# Nanobody contacts with a mixed hydrophobic and acidic surface of a VapC toxin

A surface that mixes hydrophobic side chains with carboxylates poses a chemical problem: a binder must exclude water from the former without leaving the latter short of polar partners. The site considered here, on a type II toxin-antitoxin system VapC family toxin from Pseudomonadota, was such a surface. All structures and outcomes described below were predicted computationally, and none came from an experiment.

Target sequence: MIVLDTHALLWWVNGDSQLSQSALETIEHELLADDGEILISAISAWEIALLVEKERLTLSMAIDDWLDTVEEIEGVRIVAVDAATAVESTRLPESSTKTRQIG

Starting nanobody sequence: QVQLQESGGGLVQAGGSLRLSCAASGITFSNYRIAWYRQTPGKQRERIAIISQKPFTVYVDSVKGRFTISRDDAKNTMYLQMNSLIPEDTAVYYCNLVNLNIEEISIFWGRGTQVTVSS

This is the structural model for those sequences.
């Protein structure tokens, strides 16, 4: 089980050389394991949606379709629970409320 | 329209070899991840080999050393060379292509080709 942060996810999906060879090998070995999983936090999905909204990332498809397609990669899951819960449990009132409303 | 077509399956005796091909049309093989999967009746589909970037390949232990994944980008064709086949390799083999373009990620599946290994 491996958790990808936002940059690692984008580099992996794009085949970007900023993702190190060892990180790429680790991801692909995990995806081959019988019980292997790549986990993506819902926070990262939200960050990607913000990059698209701010025109810092351009997609030729709807963001919802893009995220659904990422989750269709076998062994890849977007998880809302522990990362989002941990952020909310430590949140400052202003920032966490705005984050929820954006998503 | 992208289409993937597997071929090269068939009946072979244990210890024999087969070469599976996966021909793609409607896409240029430039920035993609290719995998071979197999499925036996009543079981979940198993990932068996991946080629992610040209020199990098990964295999499950059950096929490592016997199977070789490769690609020929000029022909838009991917291959699985299967040697030293055993009856446990009997399955439908599928190719899977993930187009890794951050602006548009997409996933394609072939229709599958049957491999039967007799003892």
């Amino acid at each position: 089980m491996i958790v990808l942060d936002t940059h690692a996810l984008l580099w992996w999906v794009n085949g970007d050389s900023q993702l190190s060879q060892s990180a790429l090998e680790t991801i692909e070995h995990e995806l081959l394991a019988d019980d292997g999983e790549i986990l993506i936090s819902a926070i990262s999905a939200w960050e990607i949606a913000l990059l698209v909204e701010k025109e810092r990332l351009t997609l030729s498809m709807a963001i919802d379709d893009w995220l659904d397609t990422v989750e269709e990669i076998e062994g890849v899951r977007i998880v809302a629970v522990d990362a989002a819960t941990a952020v909310e449990s430590t949140r400052l009132p202003e920032s966490s409320t705005k984050t929820r409303q954006i998503g | 329209q992208v289409q993937l077509q597997e071929s090269g399956g068939g009946l072979v005796q244990a210890g024999g070899s087969l070469r599976l091909s996966c021909a793609a049309s409607g896409i240029t093989f430039s920035n993609y991840r290719i995998a071979w999967y197999r499925q036996t009746p009543g079981k979940q589909r198993e990932r068996i080999a991946i080629i992610s970037q040209k020199p990098f390949t990964v295999y499950v232990d059950s096929v490592k050393g016997r199977f070789t994944i490769s690609r020929d980008d000029a022909k838009n064709t991917m291959y699985l060379q299967m040697n030293s086949l055993i009856p446990e390799d009997t399955a439908v083999y599928y190719c899977n292509l993930v187009n890794l373009n951050i602006e548009e990620i997409s996933i394609f599946w072939g229709r599958g080709t049957q491999v039967t290994v007799s003892s």

Residues are numbered sequentially along each chain, not by an antibody scheme. At the start, the nanobody's CDR3 covered a patch including target V13, W66 and I73, while CDR1 and CDR2 met the helix bearing target L24, E28 and L32. In each round, a script made one or more swaps in the best nanobody so far, called the parent, and the variant was ranked against it.

## The CDR3 and CDR2 surfaces

Round 1 combined I to L at position 50, S to M at position 52 and I to A at position 105, and the variant ranked lower. In the parent, binder I50 rested against target L32, binder S52 grazed target E28, and binder I105 covered target V13, W66 and T69. Alanine may have left that last patch underfilled, but the variant could not be placed reliably, and no swap was isolated.

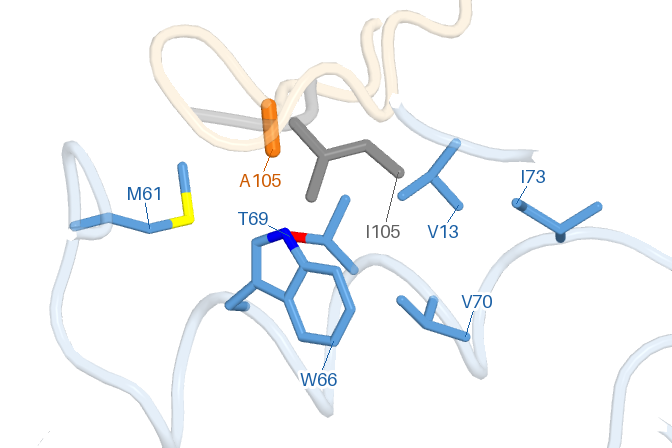
I to A at position 105 near target V13, W66 and T69, with the old side chain in gray, the new one in orange and target residues in blue. In every panel, a dashed line is a polar contact in that particular model; some don't hold up in repeat predictions, and the text doesn't count them.

In round 2, F to Y at position 56, L to F at position 100 and I to M at position 102 were together predicted to weaken binding. Binder F56 had met target E25 and E28, binder L100 target V13, and binder I102 target L10, N14 and L57. The replacements remained largely hydrophobic, so altered shape was a possible cause, although no dependable complex emerged to show it.

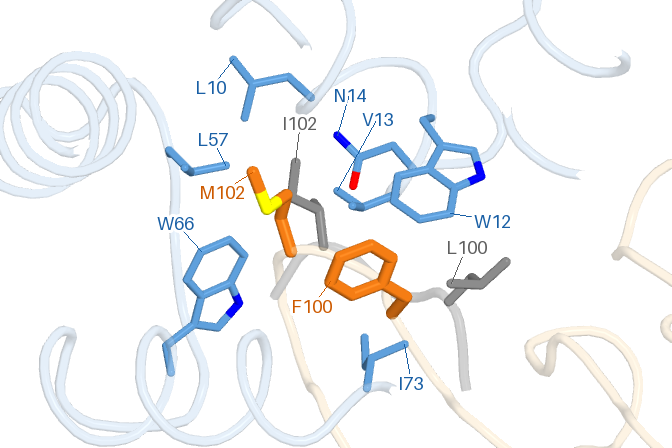
I to M at position 102 and L to F at position 100, with target L10, V13, N14 and L57.

Round 3 tested I to V at position 107 alone, which was predicted to be deleterious. The isoleucine had lain across target T69, E72 and I73. Valine is one carbon smaller and perhaps could not span them, though the variant's binding geometry was uncertain.

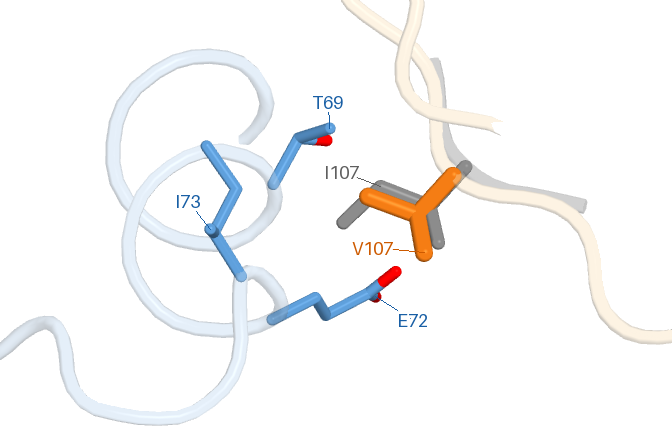
I to V at position 107 beside target T69, E72 and I73.

Round 4 introduced V to P at position 58, E to S at position 103 and I to S at position 107, and ranked below the parent. Binder V58 had touched target H29 and L32, and the backbone of binder E103 had hydrogen-bonded to target S60. Proline may have disturbed CDR2, or serine at 107 may have sacrificed hydrophobic contact; without a reliable complex, these possibilities stayed open.

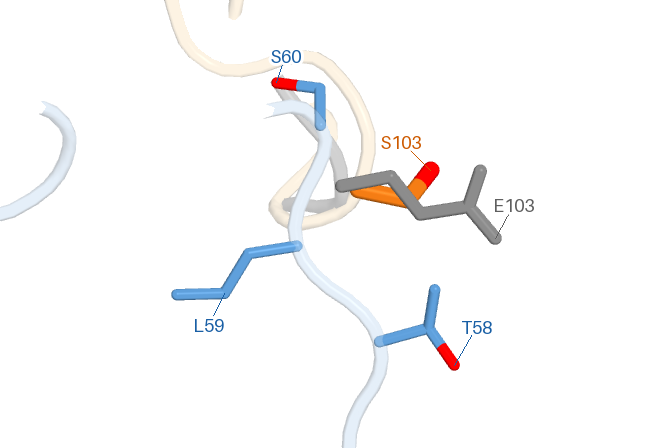
E to S at position 103 beside target T58, L59 and S60.

F to H at position 56, in round 5, was predicted to weaken binding. The phenyl ring had leaned on target E25 and E28. The smaller, more polar histidine may have covered them less well, but its contacts could not be established.

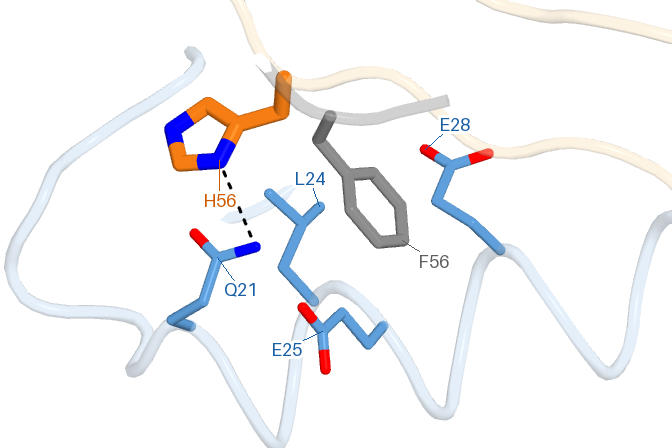
F to H at position 56 with target Q21, L24, E25 and E28.

Round 6 changed E to V at position 103 and ranked lower. The parent's hydrogen bonds from this position to target S60 used backbone atoms, which valine also has. The old contacts therefore did not explain the result, and no trustworthy new arrangement was obtained.

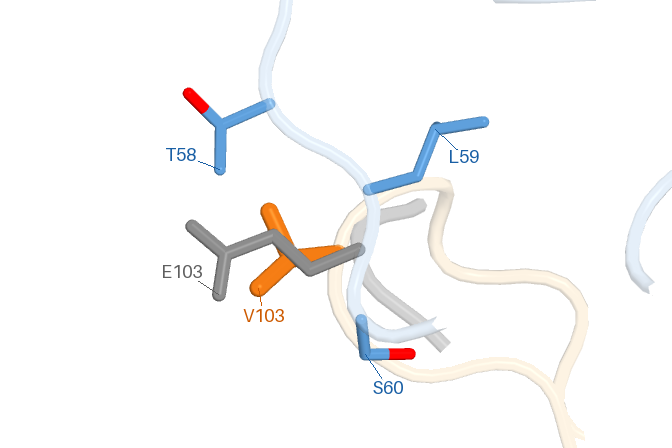
E to V at position 103 next to target T58, L59 and S60.

## The target helices and their facing loops

In round 7, R to K at position 33 was predicted to be deleterious. This CDR1 arginine had lain against target E28 and formed a salt bridge with it. Lysine kept the charge, suggesting that charge alone was insufficient and that reach or hydrogen-bond geometry mattered. The variant's placement remained uncertain.

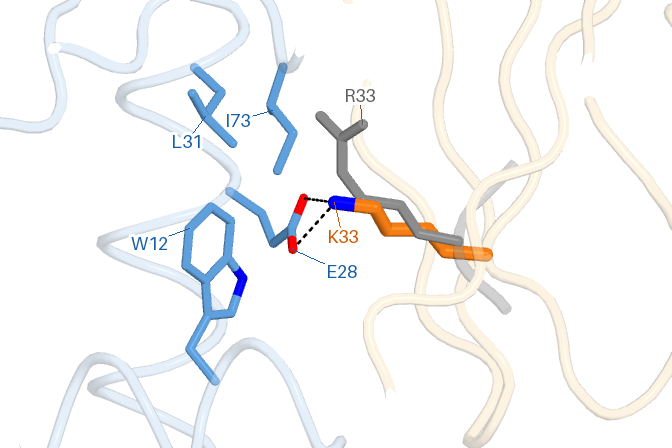
R to K at position 33 among target W12, E28, L31 and I73.

Round 8, R to A at position 33, also ranked lower. A methyl group cannot form the salt bridge to target E28 and offers little surface in exchange. This plausibly explained the decline, although again the complex was poorly defined.

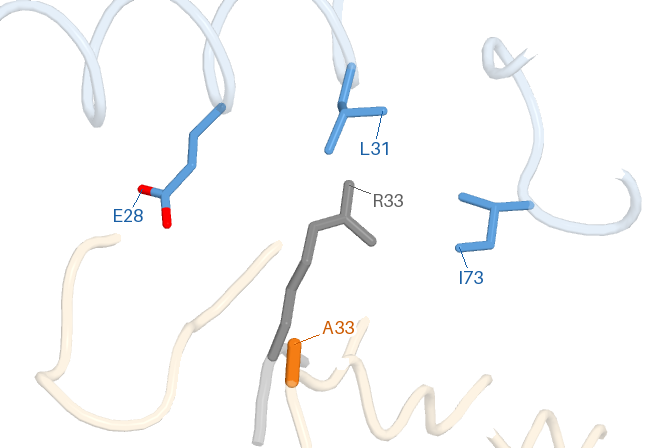
R to A at position 33 with target E28, L31 and I73.

Round 9 joined V to N at position 58, V to I at position 98 and I to V at position 107, a set predicted to weaken binding. Binder V58 had contacted target H29 and L32, while binder V98 and I107 shared target I73. No reliable complex resulted. The swap at 107 had already been unfavorable alone, and the effects of the others could not be separated.

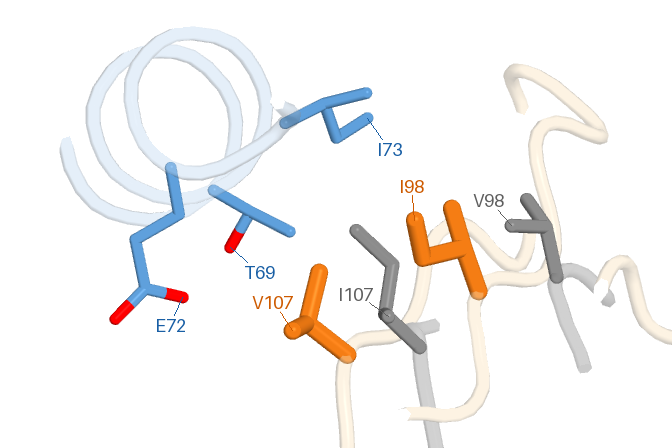
I to V at position 107 and V to I at position 98, near target T69, E72 and I73.

In round 10, R to Y at position 33 ranked far higher than the parent, which was still the starting nanobody. Tyrosine gave up the salt bridge, hydrogen-bonded to target W12 and E28, and settled against both of them and target L31. A ring tipped with a hydroxyl appeared to suit this partly nonpolar, partly acidic spot. Elsewhere, binder L100 gained contact with target W12, while binder N31 and I102 lost hydrogen bonds to target N14. This variant became the parent.

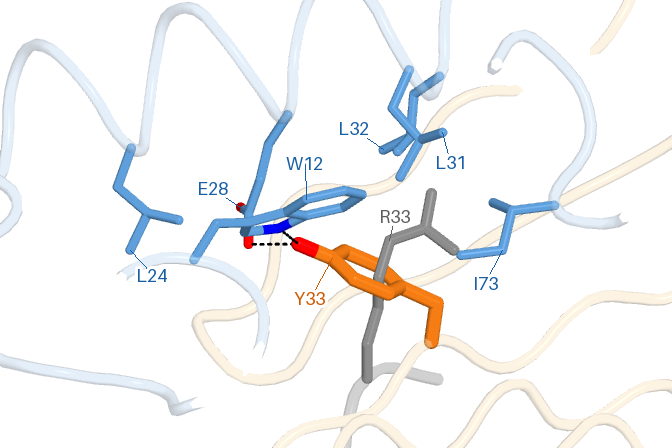
R to Y at position 33 among target W12, E28, L31 and L32.

Round 11 exchanged I for L at position 105 and was predicted to weaken binding greatly. Leucine retained target W66 and T69 but traded target V13 for V70. Binder Y33 and L100 lost their packing against target W12, and binder E104 left target M61, although binder I102 gained side-chain contact with target V13 and W66. Moving the branch point thus seemed to unsettle the surrounding interface.

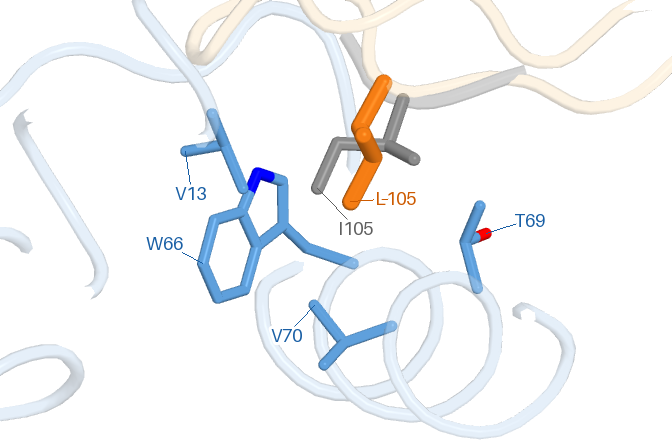
I to L at position 105 with target V13, W66, T69 and V70.

Y to I at position 33, in round 12, was predicted to be deleterious. Isoleucine only brushed target W12, without tyrosine's hydrogen bonds or its contact with target E28 and L31. Hydrophobic character alone was apparently not enough here.

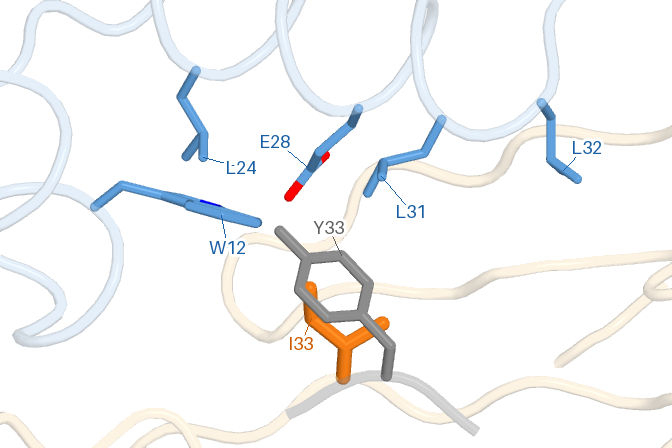
Y to I at position 33 near target W12, E28 and L31.

Round 13 combined K to R at position 54, F to N at position 56 and V to N at position 58, and was predicted to strengthen binding substantially. Binder R54 kept lysine's contact with target L24 and also reached target E28. Binder N56 replaced ring contacts with a hydrogen bond to target E28. Binder N58 stayed against target L32 while hydrogen-bonding to its backbone and to target D34. Better polar pairing along this acidic edge probably helped, though no single swap could be credited. All three were carried forward with binder Y33 as the new parent.

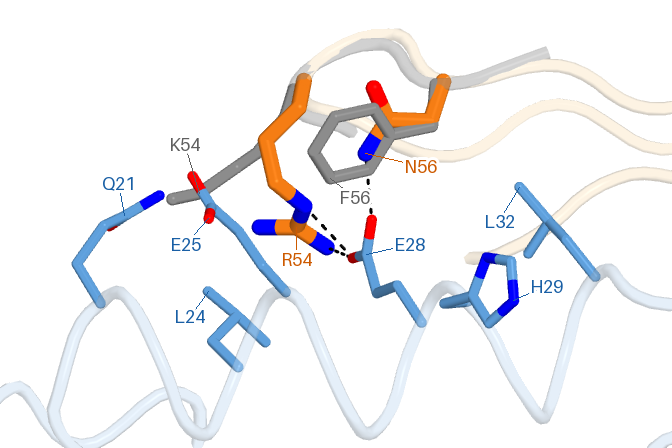
K to R at position 54 and F to N at position 56, with target L24, E25, E28 and L32.

## The rim and interior of the contact surface

Round 14 made the swaps N to L at position 31, I to V at position 102 and I to L at position 105, and ranked lower. Binder position 31 lost its hydrogen bond to the backbone of target V13. Binder V102 gave up target L10 while settling against target V13 and W66, and binder L105 again lacked contact with target V13. Binder E103 and E104 also loosened their hold on target S60 and M61. Round 11 made leucine at 105 a likely contributor.

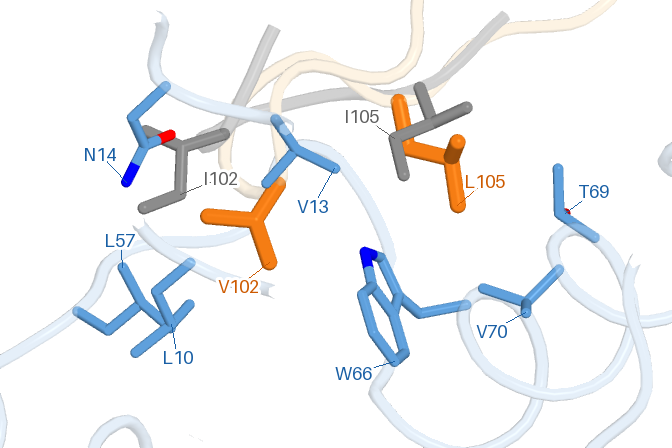
I to V at position 102 and I to L at position 105, with target L10, V13, W66 and T69.

In round 15, Y to V at position 33, E to K at position 103 and E to T at position 104 were predicted to be strongly deleterious. Binder V33 made no persistent contact, and binder T104 merely skimmed target S60, whereas glutamate had rested on target M61. Binder K103 preserved the backbone hydrogen bonds to target S60 and added contact with target L57. Losing tyrosine probably mattered, as in round 12, but its share was unknown.

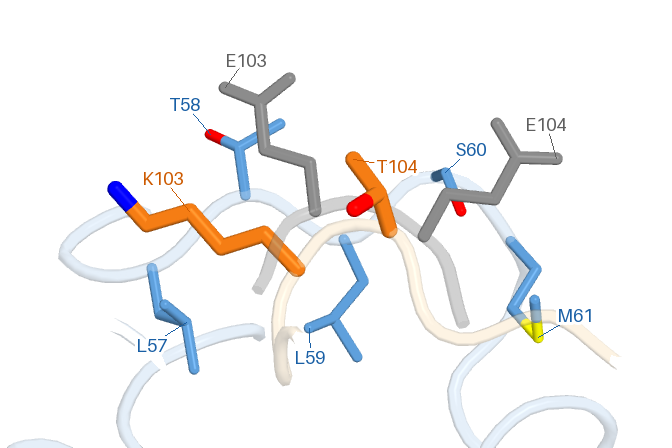
E to K at position 103 and E to T at position 104, beside target L57, S60 and M61.

Round 16, I to Y at position 50, ranked far lower. Tyrosine touched target L31 as well as L32, but binder Y33 lost contact with target L32, and framework residue R47 of the binder lost its hydrogen bond to that leucine's backbone. Hydrogen bonding to target V13 also shifted from binder N31 to N101. The larger ring may have crowded its neighbors out of useful positions.

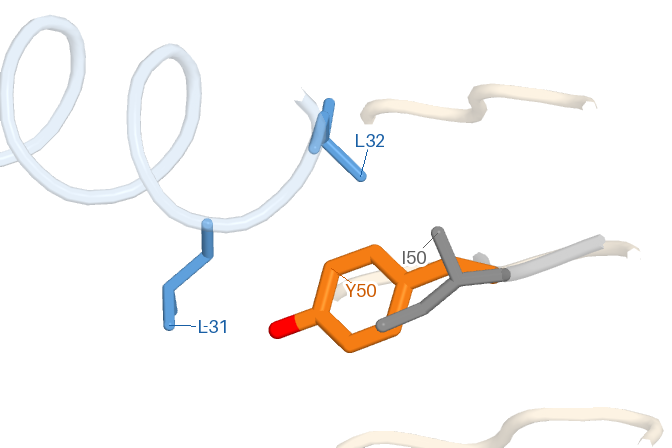
I to Y at position 50 beside target L31 and L32.

Round 17 brought together N to S at position 56, E to P at position 103 and I to V at position 107, with a predicted weakening of binding. Binder S56 lacked the hydrogen bond to target E28, binder V107 retained target E72 but lost T69 and I73, and binder N58 no longer bonded to target D34. Proline kept the backbone bonds to target S60, so the shortened side chains at 56 and 107 seemed the likelier causes.

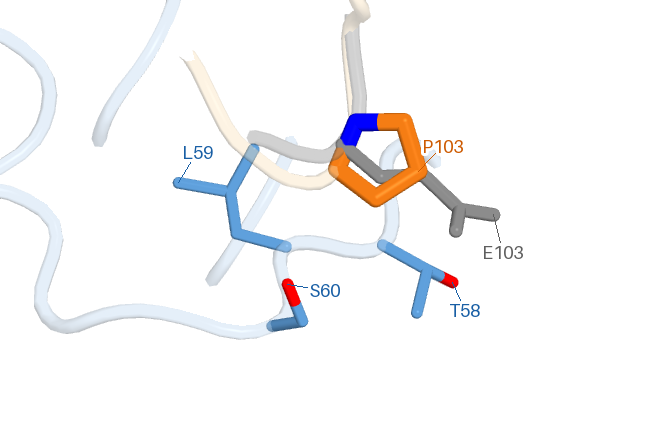
E to P at position 103 alongside target T58, L59 and S60.

In round 18, I to L at position 34 ranked lower. Neither side chain contacted the target consistently, so any effect was presumably indirect. Binder N31, I102 and E104 lost contacts with target V13, N14 and M61, respectively, but other contacts formed, leaving no clear explanation.

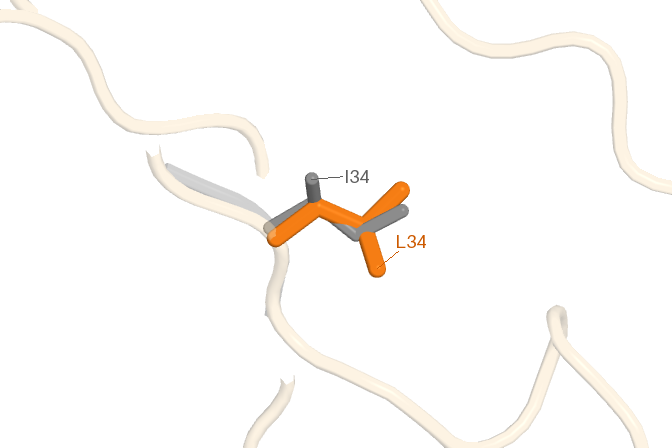
I to L at position 34, with no target residue near enough to be drawn.

Round 19 combined Y to W at position 33, R to Y at position 54 and I to L at position 107, and was predicted to weaken binding sharply. Binder positions 54 and 107 kept their partners. Binder W33 touched target L31 and I73 but lacked the hydrogen bonds to target W12 and E28. Binder R47 also lost bonds to the backbone of target L32 and A33, as did binder N58 to target D34. A poor fit of the bulkier indole was plausible, though it was not tested alone.

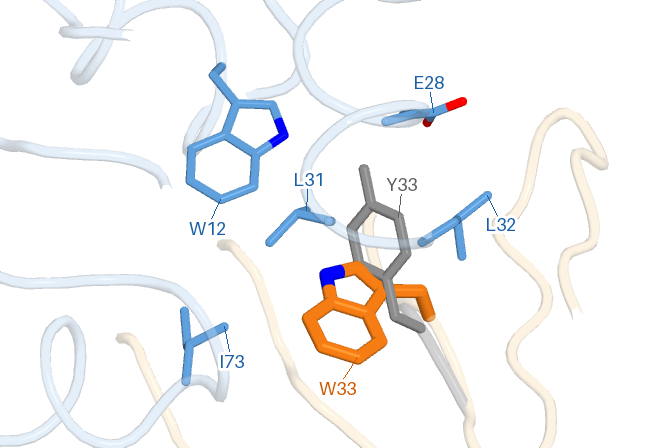
Y to W at position 33 among target W12, E28, L31 and I73.

## The interface as a whole

The best design was the variant from round 13, which carried Y33, R54, N56 and N58. It ranked far higher than the starting nanobody, and its interface was predicted with confidence.

Final nanobody sequence: QVQLQESGGGLVQAGGSLRLSCAASGITFSNYYIAWYRQTPGKQRERIAIISQRPNTNYVDSVKGRFTISRDDAKNTMYLQMNSLIPEDTAVYYCNLVNLNIEEISIFWGRGTQVTVSS

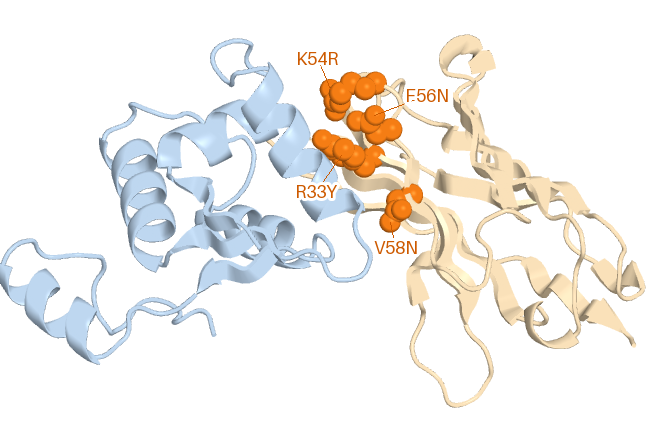
The final complex, with the target in pale blue, the binder in pale orange and side chains that differ from the start as orange spheres.

The predictions favored a binder that met the target's acidic helix with both nonpolar surface and hydrogen bonds. The clearest case was binder position 33, where tyrosine engaged target W12, E28, L31 and L32. In CDR2, arginine at 54 and asparagines at 56 and 58 were favored as a group, joining binder S52 around target E28 and extending to target D34. Binder framework residues Y37 and R47 added hydrogen bonds to target E74 and the target backbone, respectively, but were never varied.

On the hydrophobic surfaces, the predictions favored aliphatic side chains of particular shapes: binder I50 against target L32, binder I105 against target V13, W66 and T69, and binder I107 across target T69, E72 and I73. Binder V98, L100 and I102 completed this surface but were changed only in combinations. Binder position 103 held target S60 through its backbone, with glutamate preferred to valine for unclear reasons.

The single swaps argued against lysine, alanine or isoleucine at binder position 33, a bulky ring at 50, leucine at 34 or 105, and a shorter side chain at 107. Even conservative swaps carried a predicted cost, so the modelled site appeared to require a close match of shape as well as chemistry.